User: The target is a toxin from Rhizobiaceae. Its site mixes aromatic rings, charged side chains and exposed loop backbone, so an antibody Fv has to cover greasy surface while finding partners for the polar groups it buries. Which side chains suit that job?

Target: MKTLIFAPKATADIDHIYDYTDETWGYNQAEEYTFGIRDFCRALSLGERSGRKIDQIKRGYRALAYGSHFIVYRETPTTISIIRVLHQRMNIGGHL

Starting Fv: VH: QVQLVQSGAEVKKPGASVKVSCKGSGYTSNYGSLHWVRQAPGQRLEWIGEIFLDDGETKYNQKFKGRVTLTVDISASTAYMELSSLRSEDTAVYYCARGGPYTELVIWGQGTLVTVSS VL: DVVMTQSPLSLPVTPGEPASISCRSSQSLVNDFGETKLNWYLQKPGQSPQLLIYGVSNRASGVPDRFSGSGSGTDFTLKISRVEAEDVGVYYCMQTVQIPLTFGQGTKVEIK

In silico complex, binder last:
Amino acid sequence: MKTLIFAPKATADIDHIYDYTDETWGYNQAEEYTFGIRDFCRALSLGERSGRKIDQIKRGYRALAYGSHFIVYRETPTTISIIRVLHQRMNIGGHL
Amino acid sequence: QVQLVQSGAEVKKPGASVKVSCKGSGYTSNYGSLHWVRQAPGQRLEWIGEIFLDDGETKYNQKFKGRVTLTVDISASTAYMELSSLRSEDTAVYYCARGGPYTELVIWGQGTLVTVSS
Amino acid sequence: DVVMTQSPLSLPVTPGEPASISCRSSQSLVNDFGETKLNWYLQKPGQSPQLLIYGVSNRASGVPDRFSGSGSGTDFTLKISRVEAEDVGVYYCMQTVQIPLTFGQGTKVEIK
Repeated sequence: MKTLIFAPKATADIDHIYDYTDETWGYNQAEEYTFGIRDFCRALSLGERSGRKIDQIKRGYRALAYGSHFIVYRETPTTISIIRVLHQRMNIGGHL
Repeated sequence: QVQLVQSGAEVKKPGASVKVSCKGSGYTSNYGSLHWVRQAPGQRLEWIGEIFLDDGETKYNQKFKGRVTLTVDISASTAYMELSSLRSEDTAVYYCARGGPYTELVIWGQGTLVTVSS
Repeated sequence: DVVMTQSPLSLPVTPGEPASISCRSSQSLVNDFGETKLNWYLQKPGQSPQLLIYGVSNRASGVPDRFSGSGSGTDFTLKISRVEAEDVGVYYCMQTVQIPLTFGQGTKVEIK
């Protein structure tokens, strides 16, 4: 099990996704969706899930899809660092 | 729940421009995107483009050949669609719509009729 | 552009009877993550479109369970198990796998 670390921008991304989901689909969906994001991040730290390499965008980065978003992260032998949580239709490179 | 309230109907002559507004009632988030879709009389729905509310990144349907400009005023929670060089075939109801976390085009505005006639 | 083709384009129904609408895409609607990006909308007379089904088979909030979606790849179906008077309007499929987002021609459901 690797240490799970959230960068400040990733935490802000999740907060913004919560607000957006709450506005468009309501409180219950906002709770459920953002719990799902955190659950997928935990699965990365447990080795239960793995994202694809996105070295063509930024070297050493990986992305895992959840819903309409990418969980963008880095991995070392001991850590999973969540860098951003970005909408799949965004230009990832412009936001890293 | 967010409502999207659009500006009123417009009558324009060919060659003119029109700017339709879309205000989010209760709109407090600047995340996600706002889409524009039109429907000519008796025709299918047609996607025009989208603008991301946080940074103004845009994506357009190439069909409009640079005639459309999408903008957003974050502080006013209002998005705009400007369509230039109007033609009679641009007569349609224009909708704005927001996506949700699982899919696009979830919350729709009431529509704005734009009539282009000489 | 992904072309969306619906059939039938007109569907007169008797209240209480089932209805079925077909949607076919010119290419796969499966994205790079294995998600199938097909939605169904209903536009009731004089109203804006409303989301019924997203991701092939997921009902949007508040949509009655008489609506169901199925299909895969390029072939999709919307079913209404027992049509009610409030179900009249034009039904559209839409793909969100790539821009431009594209709609089918619409299927007008009306009471006969």

Model: We can compare each variant with the baseline, the best design up to that point. All structures and binding changes here are computed predictions, unconfirmed by measurement. HC and LC mark the binder's heavy and light chains, and residues without a prefix belong to the target. Numbering runs sequentially along each chain rather than following an antibody scheme.

User: Any binding penalty from HC Y31P?

Model: Yes, a large predicted penalty. In CDR-H1, HC Y31 rests against H16, I17, H69 and M90 and hydrogen-bonds to the H87 backbone. The variant has no reliable bound structure. Proline lacks both ring surface and hydroxyl to replace those contacts, and may also bend the loop.

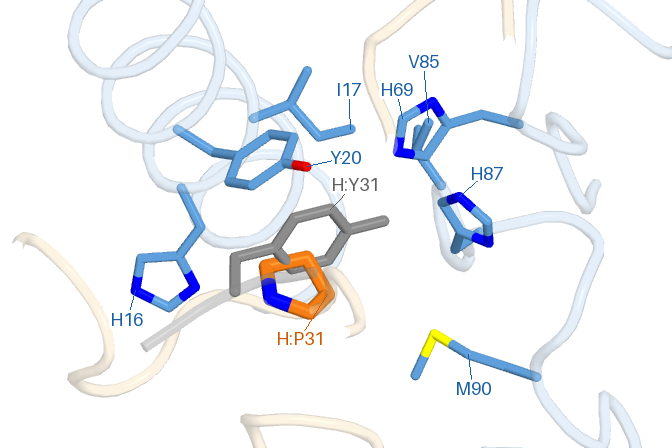
HC Y31P near H16, I17, H69 and H87, with the old side chain gray, the new one orange and target residues blue. Dashes in these pictures mark polar contacts in a single prediction; the text follows the consensus of the predictions, so the two can differ.

User: HC T103D: keep or toss, binding-wise?

Model: Either. Predicted binding is about the same, so the baseline stays. HC T103 in CDR-H3 only grazes S68, whereas aspartate sits against it and forms a salt bridge with R89. HC Y27 and HC E57 also gain contacts, but HC Y31 loses its bond to H87, so the changes may cancel.

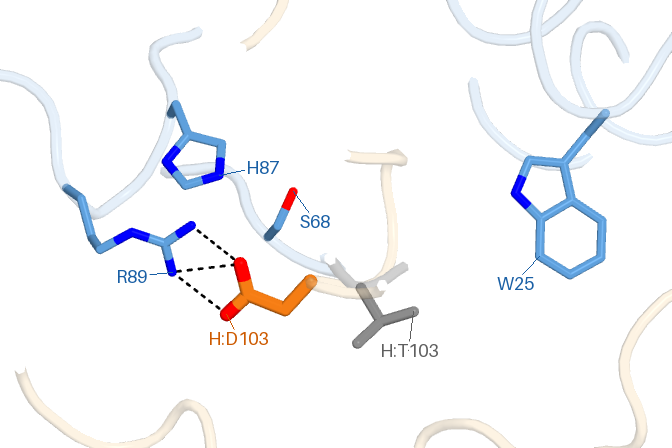
HC T103D with S68, H87 and R89.

User: Is binding preserved, improved, or reduced following HC S29G/I107V?

Model: Sharply reduced, the prediction says. HC S29 in CDR-H1 lies against Y20 and bonds to E23 through its backbone, while HC I107 in CDR-H3 just reaches T24. The variant cannot be placed with confidence. Glycine may loosen its loop, but neither mutation is tested alone.

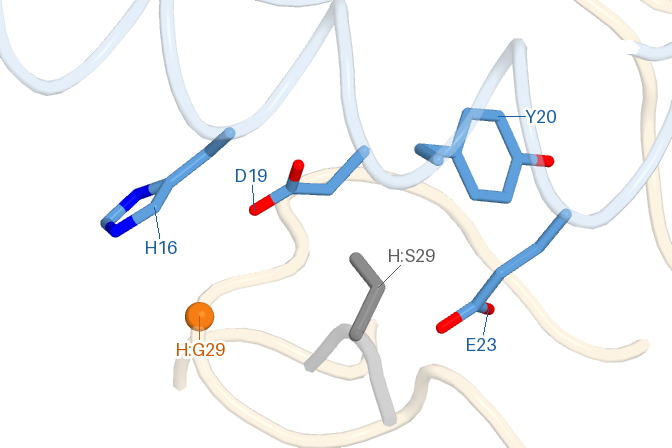
HC S29G, overlaid on the baseline pose, near D19, Y20 and E23.

User: How would you describe the impact of HC Y27H/T28K on binding?

Model: Negligible, by prediction, and neither is carried forward. Either ring at HC 27 only skims E23. Next along CDR-H1, lysine trades threonine's side-chain hydrogen bond to E23 for packing, while the backbone bond survives, which may explain the tolerance. HC G100 also gains a backbone bond to Y20.

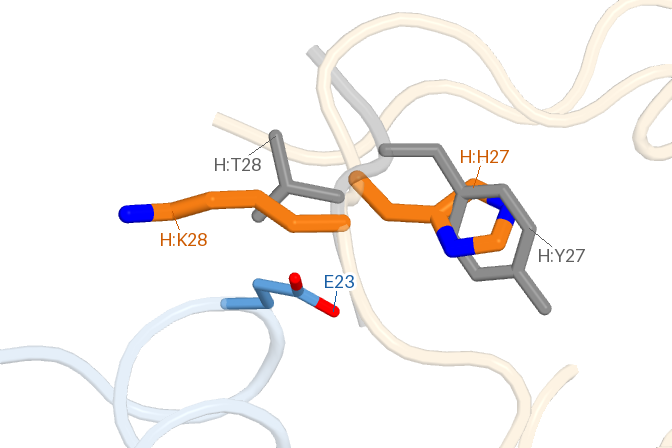
HC Y27H/T28K beside E23.

User: Does HC G100F/LC E35I cost any binding?

Model: Yes, the predicted cost is heavy. HC G100 in CDR-H3 lightly contacts Y20, W25 and S68, and LC E35 in CDR-L1 brushes G67 and Q88. No dependable complex emerges afterward. The added ring could crowd the site, or losing a polar group could hurt; this pair cannot separate the two.

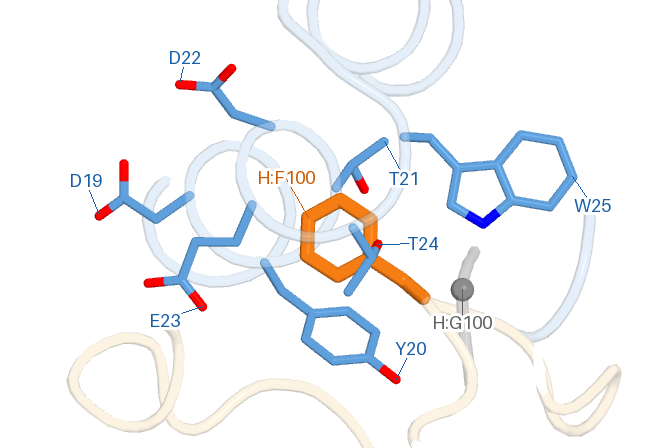
HC G100F, superimposed on the baseline pose, near Y20, T21, T24 and W25.

User: Keep or toss HC D54E?

Model: Keep; predicted binding improves, and this becomes the baseline. HC D54 in CDR-H2 hardly reaches M90. Glutamate has the same charge and one more methylene, which plausibly lets it settle against the methionine as modelled. Elsewhere, LC E35 gains contact with A65, while HC Y31 loses its H87 bond and HC P101 its contact with T21.

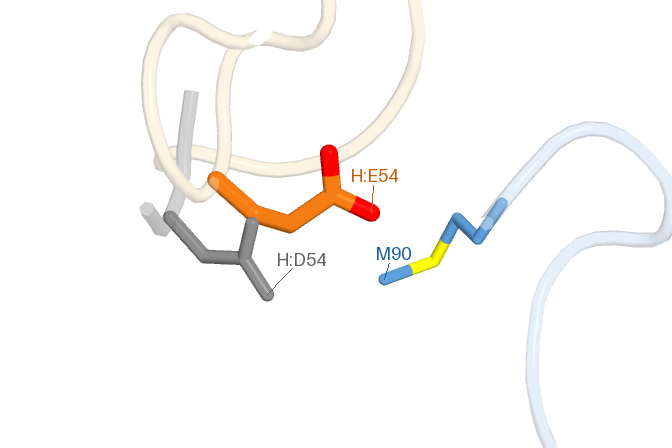
HC D54E beside M90.

User: Does HC P101N preserve, improve, or reduce binding?

Model: It greatly reduces predicted binding. HC P101 in CDR-H3 nestles against W25 and Y33, and its backbone hydrogen-bonds to Y33 and S68. With asparagine, the binding mode is uncertain. In this baseline, the amide apparently fails to make up for proline's packing and rigidity.

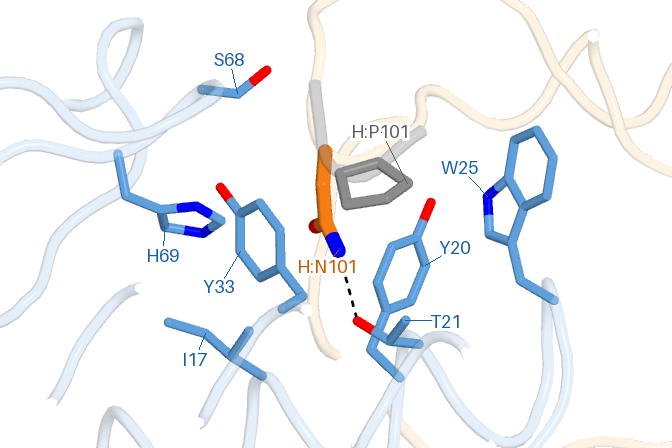
HC P101N among T21, W25, Y33 and S68.

User: What is the impact of LC E35R?

Model: Strongly negative, as computed. In the current baseline, LC E35 contacts A65 and hydrogen-bonds to Q88. The arginine variant yields no trustworthy pose. Arginine is longer, oppositely charged and unable to accept a hydrogen bond through its side chain, any of which could matter.

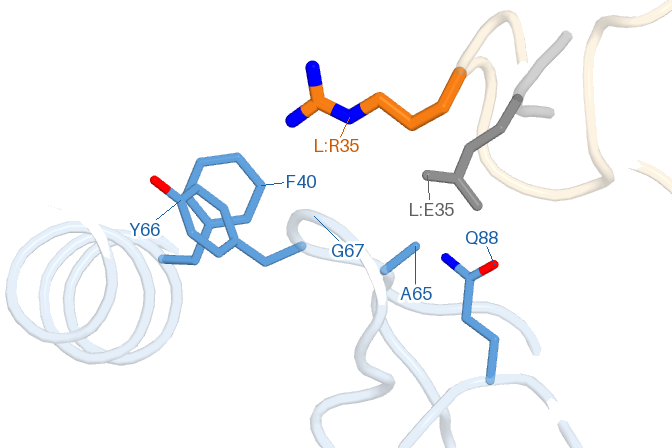
LC E35R near A65, G67 and Q88.

User: Any binding penalty from HC Y102H?

Model: Yes, a severe one is predicted. HC Y102 in CDR-H3 leans on Y33 and Y66. The smaller, more polar histidine may cover those aromatic residues poorly, though there is no reliable structure to confirm that.

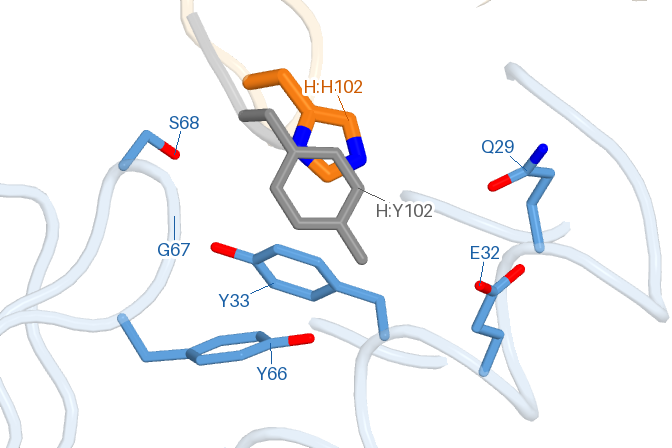
HC Y102H with Y33, Y66 and G67.

User: LC E35I on its own: keep or toss?

Model: Toss; predicted binding is far worse, and the complex is poorly defined. Isoleucine might still touch A65, but cannot replace glutamate's hydrogen bond to Q88. This mutation may therefore have contributed to the earlier loss alongside HC G100F.

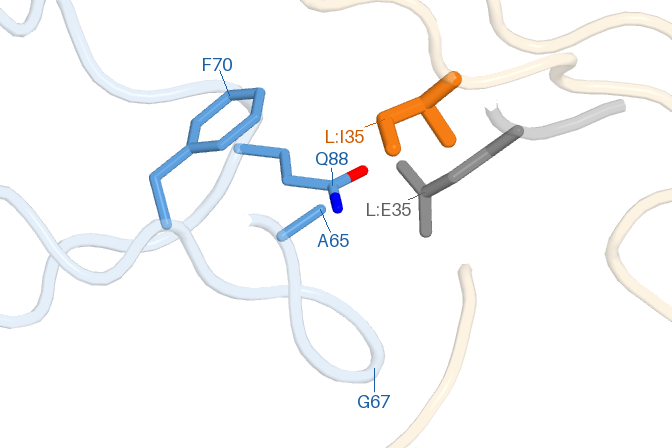
LC E35I near A65, F70 and Q88.

User: Is binding preserved, improved, or reduced following HC R98F?

Model: Much reduced, in the prediction. At the base of CDR-H3, HC R98 both lies against Y20 and hydrogen-bonds to it. Phenylalanine touches Y20 and T24 but forms no such bond. The extra nonpolar contact seems a poor trade for arginine's charged, polar tip.

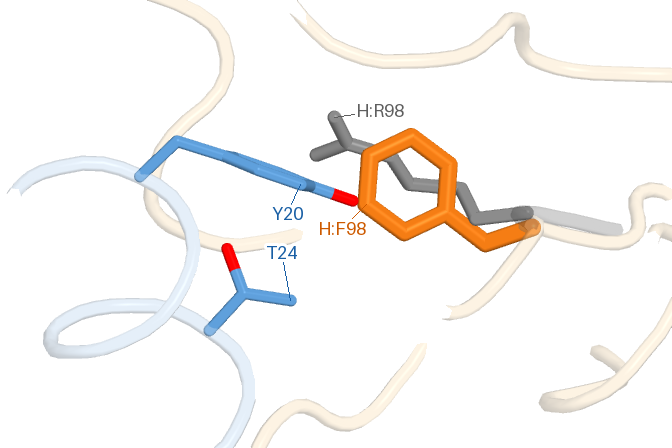
HC R98F beside Y20 and T24.

User: How would you describe the effect of HC Y31I?

Model: Very negative for predicted binding. Here HC Y31 fits against H16, I17 and Y20 and hydrogen-bonds to H69. Isoleucine, like proline, gives no convincing complex. That suggests hydrophobicity alone is insufficient, and that tyrosine's ring, hydroxyl or both are needed.

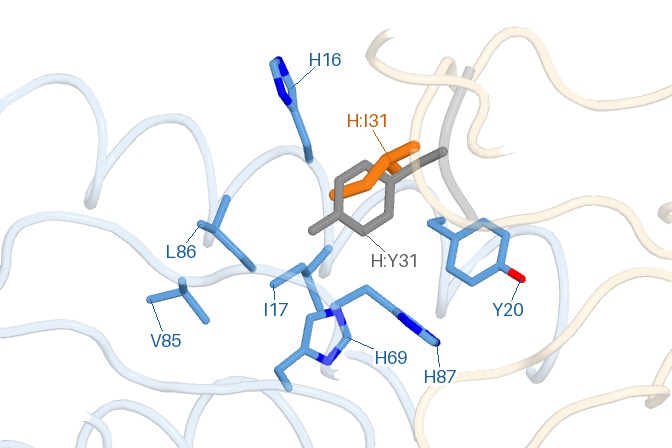
HC Y31I among H16, I17, Y20 and H69.

User: Is there a binding penalty for HC G26E/LC E35L?

Model: Yes, a large computed one. In CDR-H1, the backbone bond from HC G26 to E23 disappears. Leucine at LC 35 loses the Q88 bond and only grazes A65, G67 and Q88, and HC G100 loses a backbone bond to S68. The result echoes LC E35I, but either mutation could be responsible.

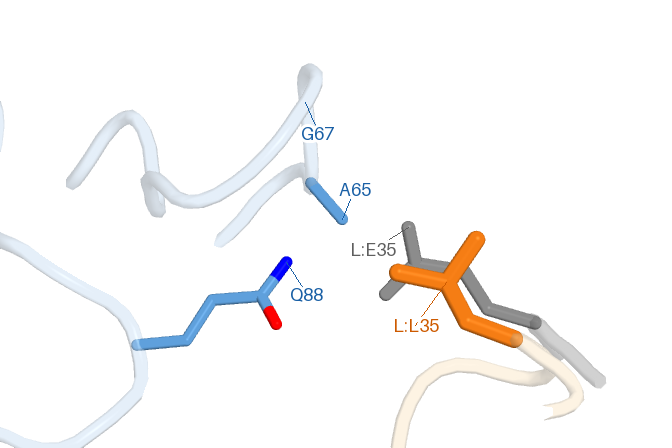
LC E35L with A65, G67 and Q88.

User: HC E50W/I107K: keep or toss?

Model: Toss; modelled binding falls steeply, with no credible pose. HC E50 in CDR-H2 forms a salt bridge with R89, and HC I107 now rests on W25. Tryptophan removes a complementary charge, while lysine puts a charge at a nonpolar contact. Both could hurt, and their shares are unknown.

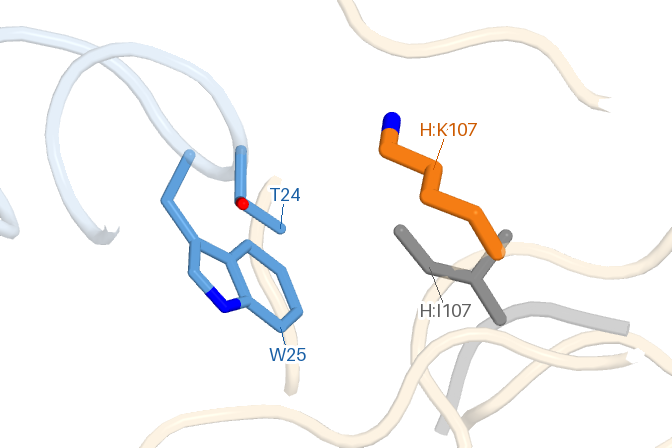
HC I107K near T24 and W25.

User: Is binding preserved, improved, or reduced with HC P101N/LC E35Q?

Model: Improved, by prediction, and both join the baseline. HC N101 gives up proline's W25 contact but keeps the Y33 packing and the backbone bonds to Y33 and S68, and adds a hydrogen bond to T21. LC Q35 retains A65 and Q88 and adds a bond to the G67 backbone, plausibly because an amide can donate as well as accept. A backbone bond to S68 also shifts from HC G100 to HC Y102.

HC P101N alone fares far worse, so LC E35Q makes the difference when asparagine is present. Its effect beside proline is untested.

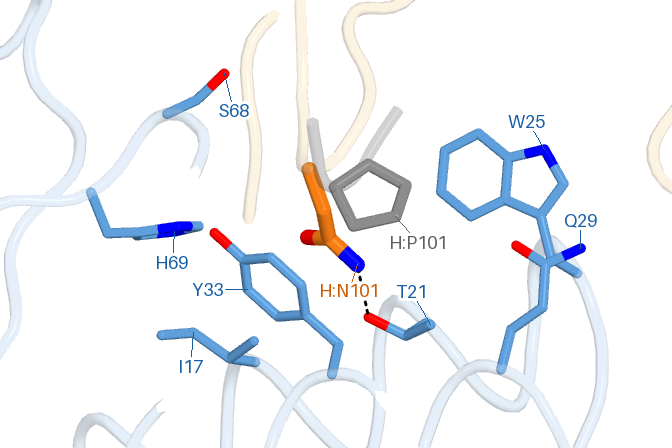
HC P101N in the paired variant, with T21, W25, Y33 and S68.

User: What is the impact of HC T103D on this baseline?

Model: Positive for predicted binding, so it is kept. Threonine's backbone bond to S68 gives way to a salt bridge with R89. HC E57 gains contact with M90 and N91, including a bond to the N91 backbone, while HC E104 lets go of R89 and HC Y102 loses its S68 bond. The same bridge forms in the earlier, neutral variant, so the contacts don't fully explain the gain; the intervening mutations presumably matter.

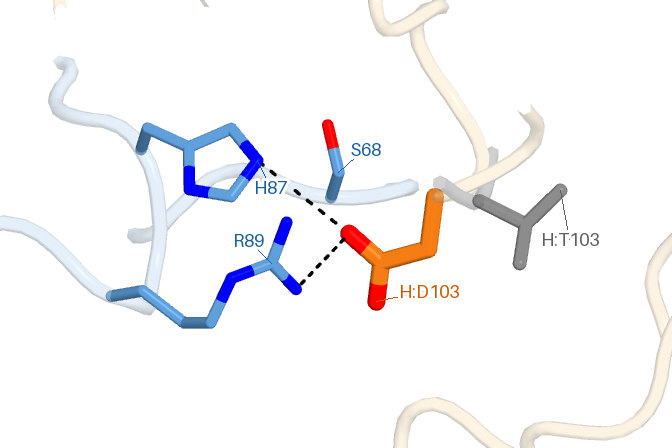
HC T103D on the updated baseline, near S68, H87 and R89.

User: Which design comes out best overall?

Model: The one carrying HC D54E/P101N/T103D and LC E35Q. It is predicted to bind far better than the start, and its interface is modelled with confidence.

Final Fv: VH: QVQLVQSGAEVKKPGASVKVSCKGSGYTSNYGSLHWVRQAPGQRLEWIGEIFLEDGETKYNQKFKGRVTLTVDISASTAYMELSSLRSEDTAVYYCARGGNYDELVIWGQGTLVTVSS VL: DVVMTQSPLSLPVTPGEPASISCRSSQSLVNDFGQTKLNWYLQKPGQSPQLLIYGVSNRASGVPDRFSGSGSGTDFTLKISRVEAEDVGVYYCMQTVQIPLTFGQGTKVEIK

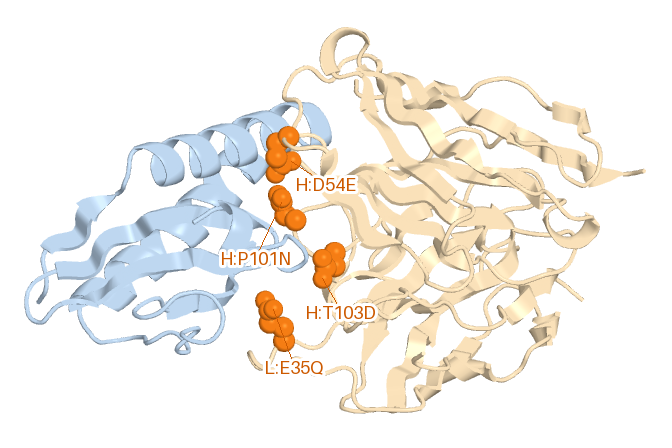
The whole final complex, with the target pale blue, the binder pale orange and the side chains of HC D54E/P101N/T103D and LC E35Q as orange spheres.

User: So what does this target want from a binder?

Model: Along the helices, the predictions favor tyrosine at HC 31 against H16, I17 and Y20, arginine at HC 98 against Y20, and tyrosine at HC 102 against Y33. Around R89 and M90, they favor acidic residues: HC E50 and HC D103 pair with the arginine, and HC E54 reaches the methionine alongside the ring of HC F52. They also favor amides at HC 101 and LC 35 together, bonding to T21, G67 and Q88. HC S29, HC V106 and LC F33 add packing, though none is varied alone.

HC 27 and HC 28 appear more tolerant. The predictions argue against nonpolar or positive side chains at LC 35, smaller replacements for either key tyrosine, phenylalanine at HC 98, and asparagine at HC 101 without its glutamine partner.